The target is a DUF403 domain-containing protein from Streptomyces, or possibly one domain of it. Its site is a largely helical surface, with a hydrophobic stretch bordered by charged and polar side chains.

Target sequence: MGEDGYRLLGRHRQERGTALGALADLVCSTAREADRLHGKLRRHAAHVRDRLDDTLNPRVDPALIPACGLLTSTGHTTDLHAARFAQQMNQLTLVLESYQAAVRRTGV

Starting design, a 70-residue minibinder: NEIEEAMSKAIEEAKKNGASFLAAVLILLAIVEEEEEEEEEEEGEEESEERRRELIQEFMSKLFHALILN

Predicted complex (target, then binder):
Amino acid sequence: MGEDGYRLLGRHRQERGTALGALADLVCSTAREADRLHGKLRRHAAHVRDRLDDTLNPRVDPALIPACGLLTSTGHTTDLHAARFAQQMNQLTLVLESYQAAVRRTGV
Amino acid sequence: NEIEEAMSKAIEEAKKNGASFLAAVLILLAIVEEEEEEEEEEEGEEESEERRRELIQEFMSKLFHALILN
């Protein structure tokens, strides 16, 4: 039940100094970091979109497009955040699996 | 089935709440807890653990795709 899951996770976080408490904290912190990285990825993706929109704007002088590439550092930064977010999602999945297994082993 | 409906609802709520992964995690844990009840009646303990693992992985994959595409 969802309410029991809420209370159980919260109770385990209060049990500092135990393995289960540490896992509960890790679930929460990993999820919050995923939220943060998702926000960063969306912001950088929006910058790439804006750069592309500028290129499609008929008023943009083609001579102003950098010789090193249209997206330059904006594209590289967005790719970096995409990779960090994907890695964070994988970590969250693994932490969730570990937490659920630990809950079952303690019987509570 | 009931599990797929619960997963779709959870993803929808995560999208509404601005992709709150903590909220999605809490909903996922509730779904897994309900599935544990059914699996223990129908399957062996080891098969139930594998099914729970697969449910978590499936949900996280769907959540990832929903948030990346939107």

All structures and binding outcomes here are computed from modelled complexes, and none is measured. Each variant carries one or more swaps in the binder and is compared with the template, the best design so far.

The first swap, I56H, replaces a helix 3 isoleucine that rests against target L96, E97 and Q100. This variant is predicted to bind worse, and the starting design remains the template. The histidine version cannot be placed reliably on the target. A polar ring may be a poor substitute for an aliphatic side chain beside target L96.

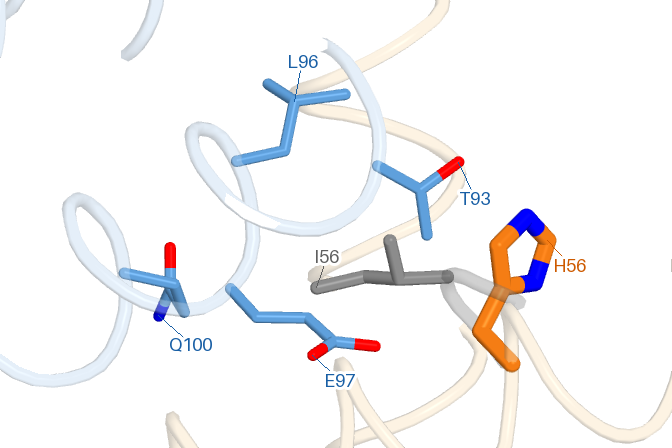
I56H overlaid on the template's pose near target L96, E97 and Q100, with the old side chain gray, the new one orange and target residues blue. In every panel, a dashed line is a polar contact in that particular model; a bond that most other predictions lack is treated as absent in the text.

F21I changes a helix 2 residue that contacts target A31, A34, D35, H38, F85 and M89 and makes a backbone hydrogen bond to D35. Predicted binding comes out far stronger, and the variant becomes the template. Isoleucine gives up A31 and H38 but keeps the rest. Binder S20 and L22 add backbone hydrogen bonds to target D35, and binder L67 replaces I68 against target F85, although binder E36 loses its hydrogen bond to target Q100. The smaller hydrophobic side chain probably lets this end of helix 2 seat better.

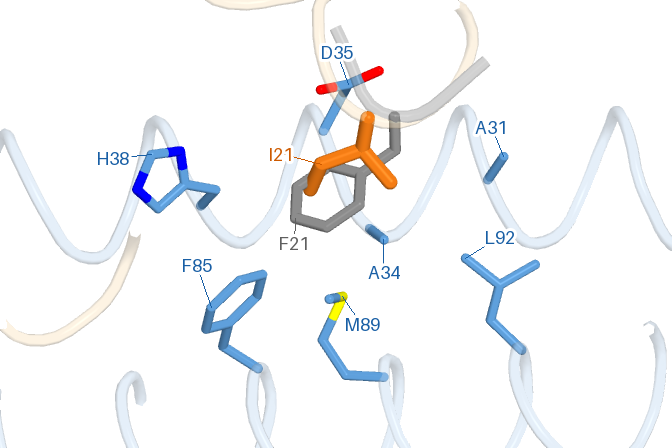
F21I among target A31, A34, D35, H38, F85 and M89.

Q57R alters a helix 3 glutamine that touches and hydrogen-bonds to target E97. The predicted affinity holds steady, and the swap is not kept. Arginine forms a salt bridge with E97, and binder E36 regains its bond to target Q100. Trading one polar interaction for another may yield little, since both compete with water.

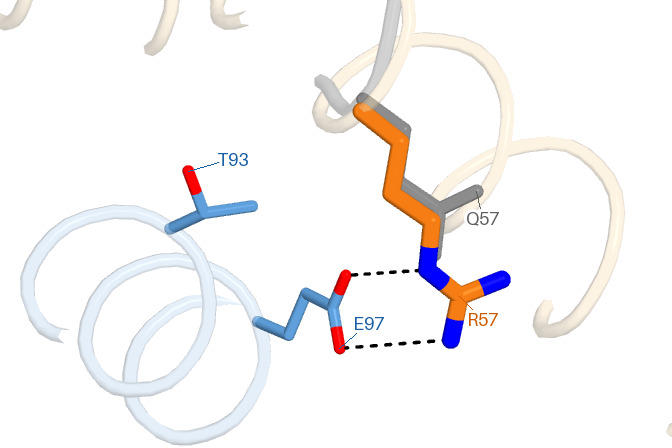
Q57R beside target T93 and E97.

E36Q removes the charge from a helix 2 residue that lies against target R104 in a salt bridge. The variant looks like an even trade in the predictions and is set aside. Glutamine keeps the contact without the charge pair, while binder I68 returns to target F85. This salt bridge appears dispensable.

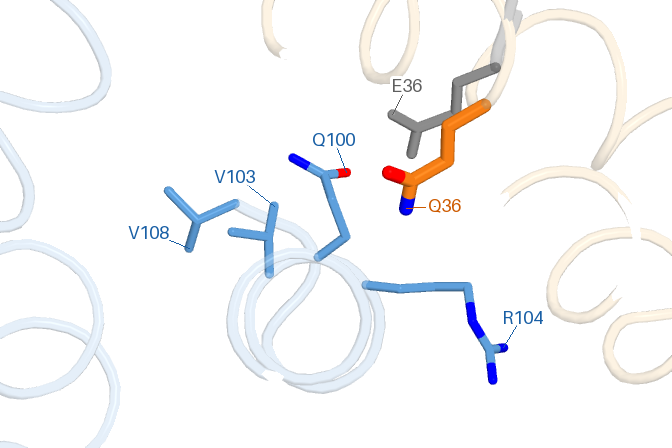
E36Q near target Q100 and R104.

I21P replaces the isoleucine that meets target A34, D35, F85 and M89. This variant is expected to bind far worse, so I21 stays. No dependable binding arrangement emerges. Proline has no backbone NH to donate, so it probably forfeits the hydrogen bond to target D35 while also reshaping the hydrophobic contact.

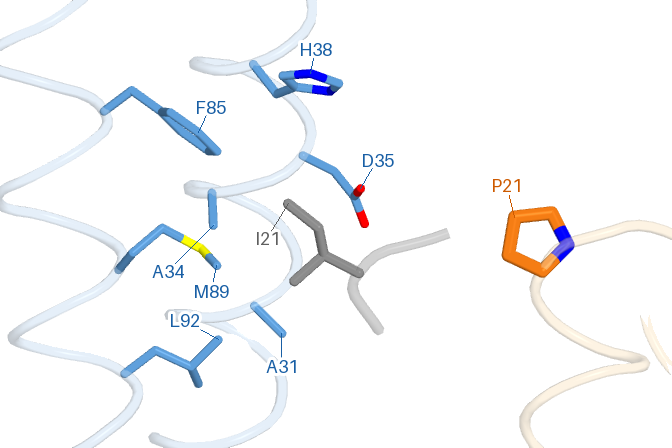
I21P overlaid on the template's pose near target A34, D35, F85 and M89.

L26M concerns a helix 2 leucine lying against target Y6 and L9. Computed binding is about equal to the template's, and the swap is dropped. Methionine reaches the same residues, which suggests that these similarly sized hydrophobic side chains are interchangeable here.

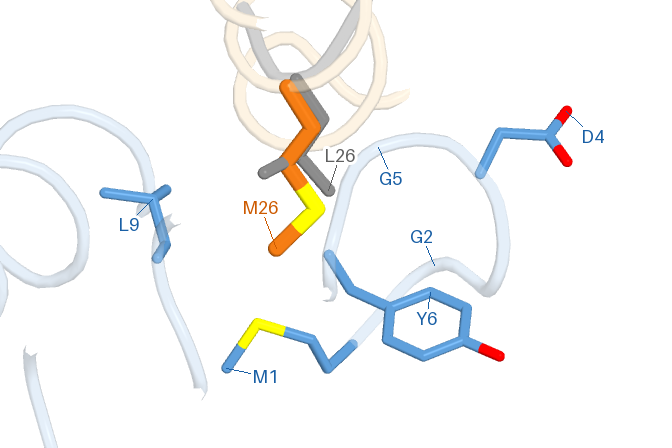
L26M beside target Y6 and L9.

Q57I puts a hydrophobic residue in place of the glutamine bonded to target E97. The modelled affinity is essentially unchanged, and the template stands. Isoleucine still touches E97 but cannot hydrogen-bond to it, and binder R53 now forms a salt bridge there. The neighbouring arginine may compensate, or the original bond may be worth little.

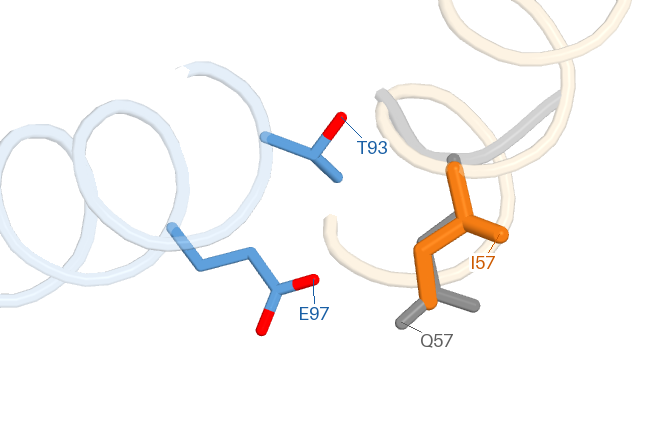
Q57I beside target T93 and E97.

L26E introduces an acid where leucine contacts target Y6 and L9. The predictions make this an improvement, and it becomes the template. Glutamate retains only L9. Binder S20 and L22 also lose their backbone bonds to target D35, and binder V25 leaves target L92. These losses do not explain the gain, though the position may be exposed enough to prefer a polar group to leucine or methionine.

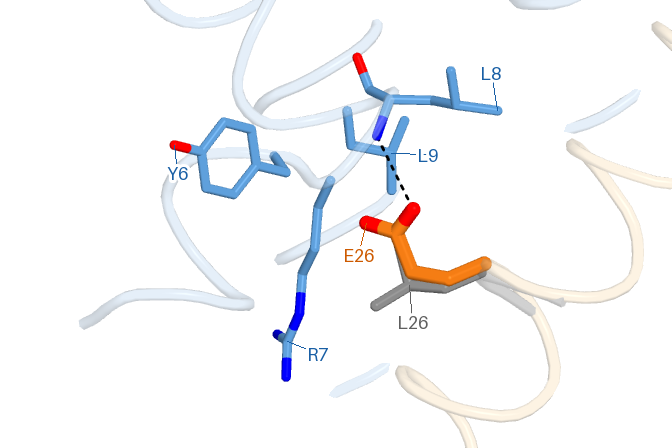
L26E near target Y6, R7, L8 and L9.

E5R, Q57R and F64A are made together. Binder E5, in helix 1, has no lasting target contact, Q57 bonds to target E97, and F64, in helix 3, covers target F85, A86 and M89. The variant is predicted to bind about as well as the template and is not retained. R5 stays off the interface, R57 pairs with E97, and A64 reaches only M89. The phenyl ring may be expendable, but the other swaps could be masking a cost.

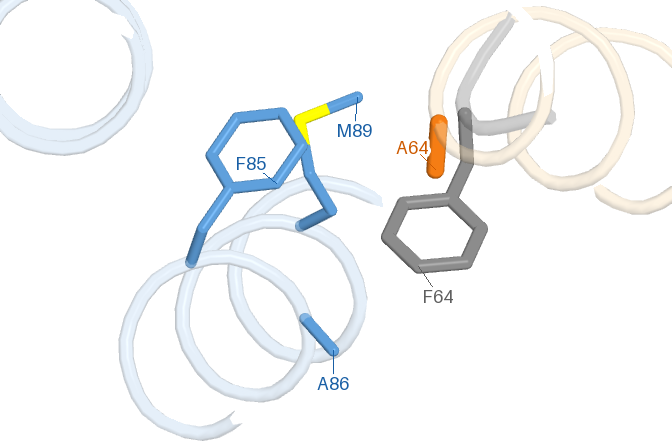
F64A beside target F85, A86 and M89.

A19S, L28I and M60E also come together. Binder A19, in a loop, grazes target D35, and L28, in helix 2, grazes target L96, whereas M60, in helix 3, sits against target M89, L92, T93 and L96. Predicted binding comes out far weaker, and none of the swaps is kept. The modelled complex is too uncertain to assign contacts. Burying a charge at binder position 60 is a plausible cause, but no variant isolates it.

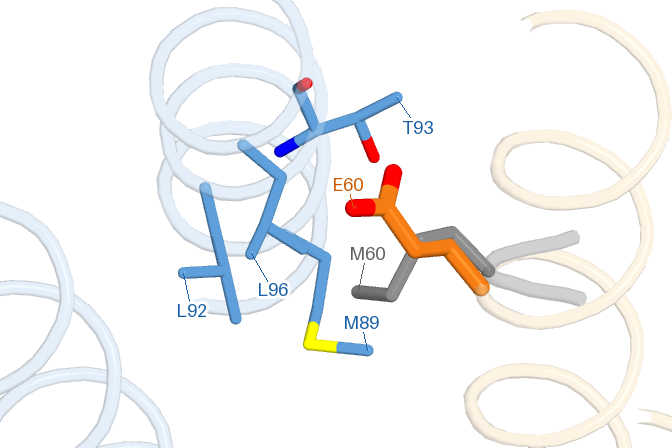
M60E overlaid on the template's pose near target M89, L92, T93 and L96.

E36Q returns on the current template, where the glutamate hydrogen-bonds to target Q100 as well as pairing with R104. The predicted affinity holds level, and E36 stays. Glutamine preserves the Q100 bond and the R104 contact, again suggesting that the charge itself matters little.

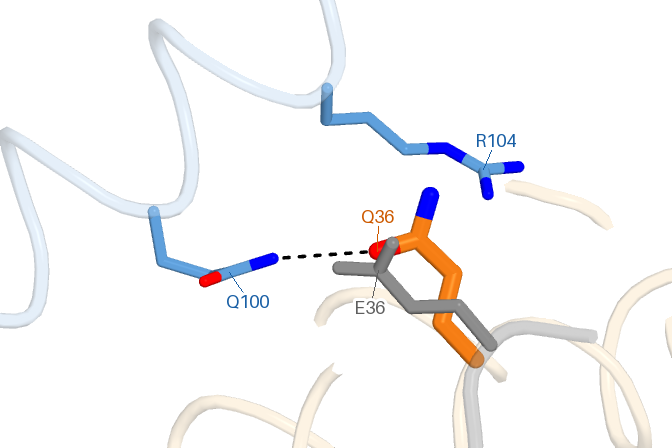
E36Q beside target Q100 and R104.

L22W enlarges a helix 2 residue that touches target C28 and A31. In the predictions this is a step backward, and it is discarded. Tryptophan keeps those contacts and adds a backbone hydrogen bond to target D35, so the contacts alone do not account for the decline. The indole may be too bulky to sit comfortably here.

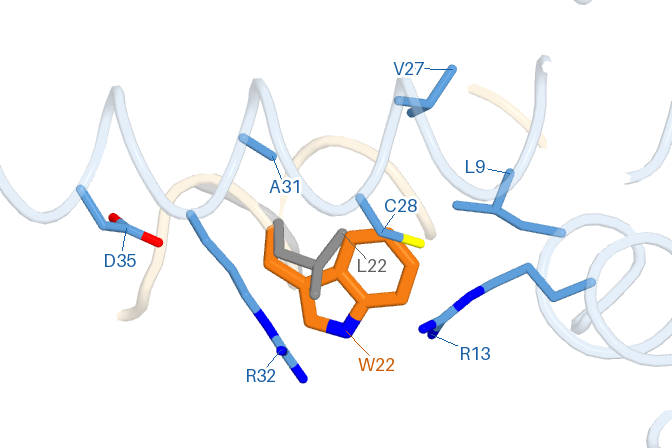
L22W near target C28, A31 and D35.

V32Y replaces a helix 2 valine that lies against target Q100. This variant is expected to bind less well, so valine stays. Tyrosine finds no partner beyond Q100, and binder Q57 no longer rests against target E97. The larger ring may disturb the neighbouring fit.

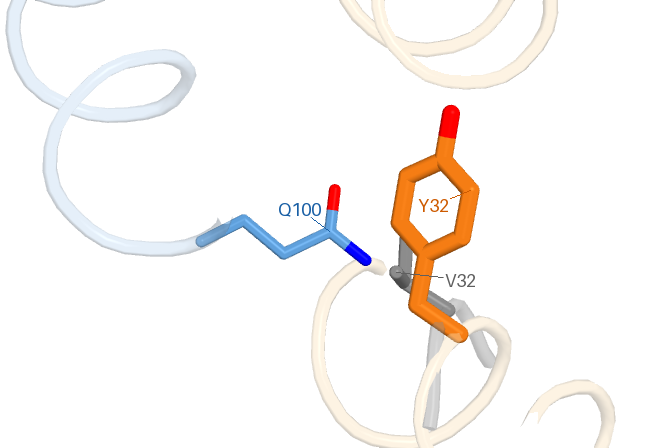
V32Y beside target Q100.

I21R puts a long, charged side chain where isoleucine contacts target A34, D35, F85 and M89. Computed binding is far weaker than the template's, and I21 is retained. The variant has no reliable placement on the target. Although acidic D35 is close, arginine probably suits this mostly hydrophobic patch poorly. Together with the phenylalanine and proline results, this points to a need for a compact hydrophobic residue with a free backbone NH.

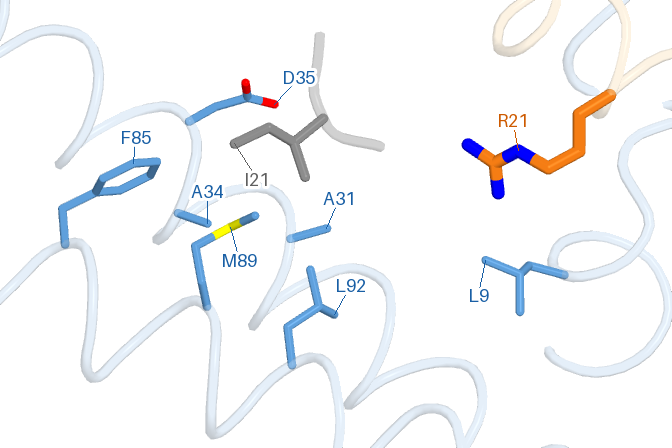
I21R overlaid on the template's pose near target A34, D35, F85 and M89.

E45D shortens a helix 3 acid that forms a salt bridge with target R104. The modelled affinity stays about the same, and the swap is not adopted. Aspartate makes no persistent target contact, and binder E36 loses its own bridge to R104. Charge pairing at this edge of the site seems to contribute little.

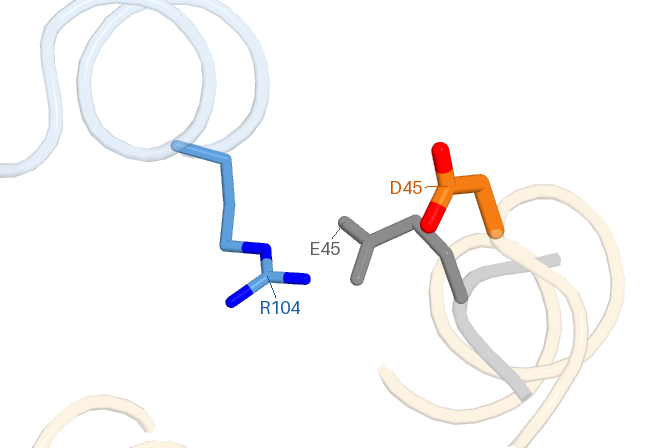
E45D near target R104.

Q57R is now tested alone on the current template, again replacing the glutamine bonded to target E97. The predictions show neither a clear gain nor a clear loss, leaving the template in place. The salt bridge with E97 forms as before, apparently worth about as much as the hydrogen bond it replaces.

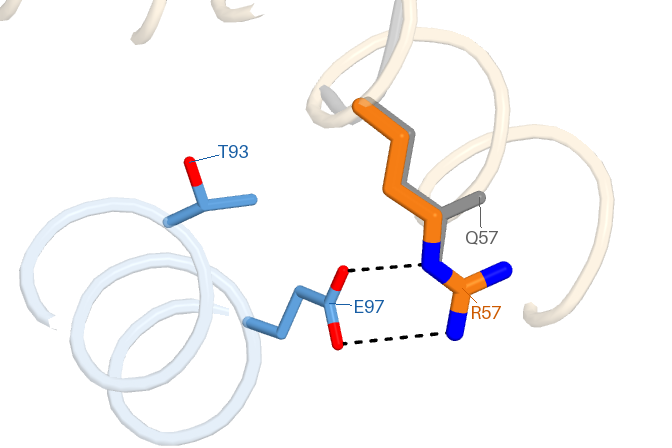
Q57R beside target T93 and E97.

K15L and A23E are next combined with Q57R. Binder K15, in helix 1, and A23, in helix 2, have no stable target contact, while Q57 bonds to target E97. This variant is predicted to bind better and becomes the template, with all three swaps. L15 and E23 stay off the interface, R57 pairs with E97, and binder L29 loses contact with target L96. Because Q57R alone is neutral, the gain presumably involves one or both of the other swaps, perhaps through the binder's fold. The contacts do not explain it.

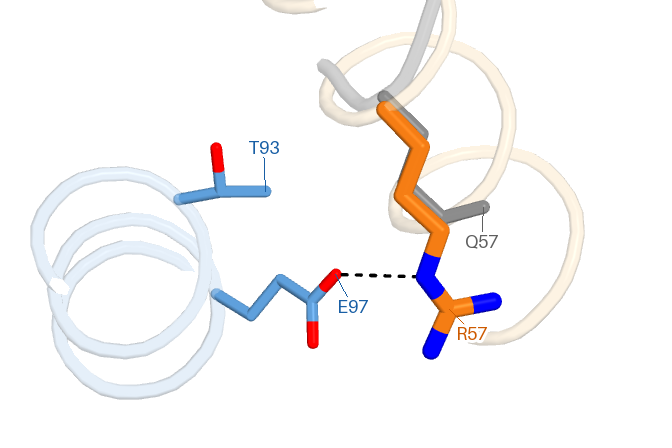
Q57R, from the combined variant, beside target T93 and E97.

R51Y changes a helix 3 arginine with no sustained target contact. Predicted binding comes out weaker, and R51 stays. Tyrosine does not engage the target either. Binder L22 gains a backbone bond to target D35 and binder L29 regains target L96, while binder E26 loses target L9. The effect is probably indirect, and its cause is unclear.

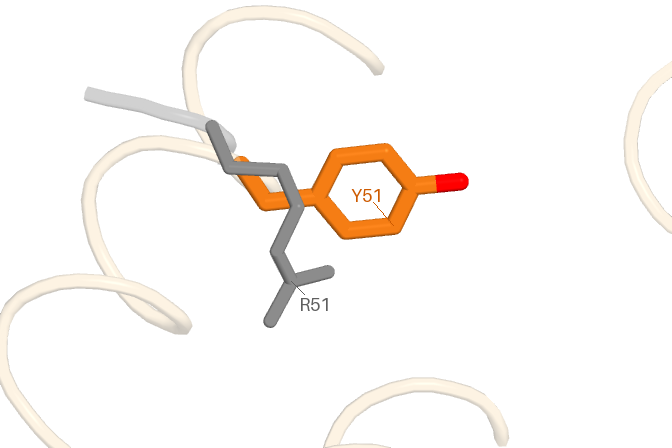
R51Y, with no target residue close enough to be drawn.

The best design overall carries K15L, F21I, A23E, L26E and Q57R. It is predicted to bind far better than the starting design, with a confidently modelled interface.

Final design: NEIEEAMSKAIEEALKNGASILEAVEILLAIVEEEEEEEEEEEGEEESEERRRELIREFMSKLFHALILN

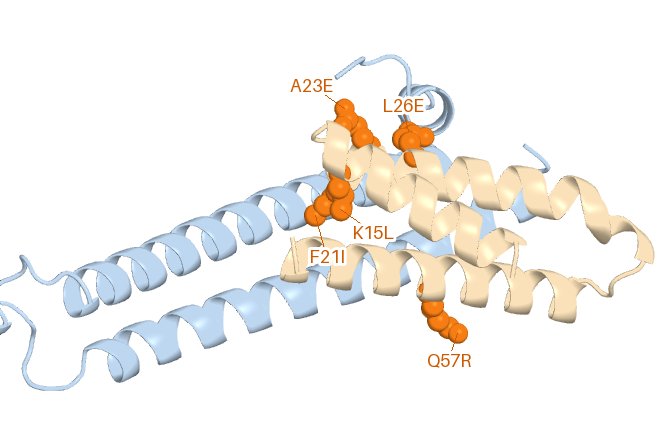
The final complex, with the target pale blue, the binder pale orange and side chains that differ from the start as orange spheres.

For this target, the predictions favor hydrophobic contacts from binder helices 2 and 3, bordered by polar residues. The clearest preference is at binder position 21, where isoleucine meets target A31, A34, F85 and M89 and bonds through its backbone to D35. Phenylalanine is much less suitable, and proline and arginine are to be avoided. Modest aliphatic side chains are favored at binder L22, V32 and I56, over tryptophan, tyrosine and histidine respectively. Binder M60, against target M89, L92, T93 and L96, is probably best kept hydrophobic. Binder F64, L67 and I68 cover target F85, though their individual value is not established.

At the border, the predictions favor glutamate at binder position 26, which in the final model hydrogen-bonds to the backbone of target L9. Binder positions 36, 45 and 57 tolerate the alternatives tried, and salt bridges to target E97 or R104 bring little predicted benefit on their own. Away from the interface, the predictions favor keeping binder R51 and carrying L15 and E23 together with R57.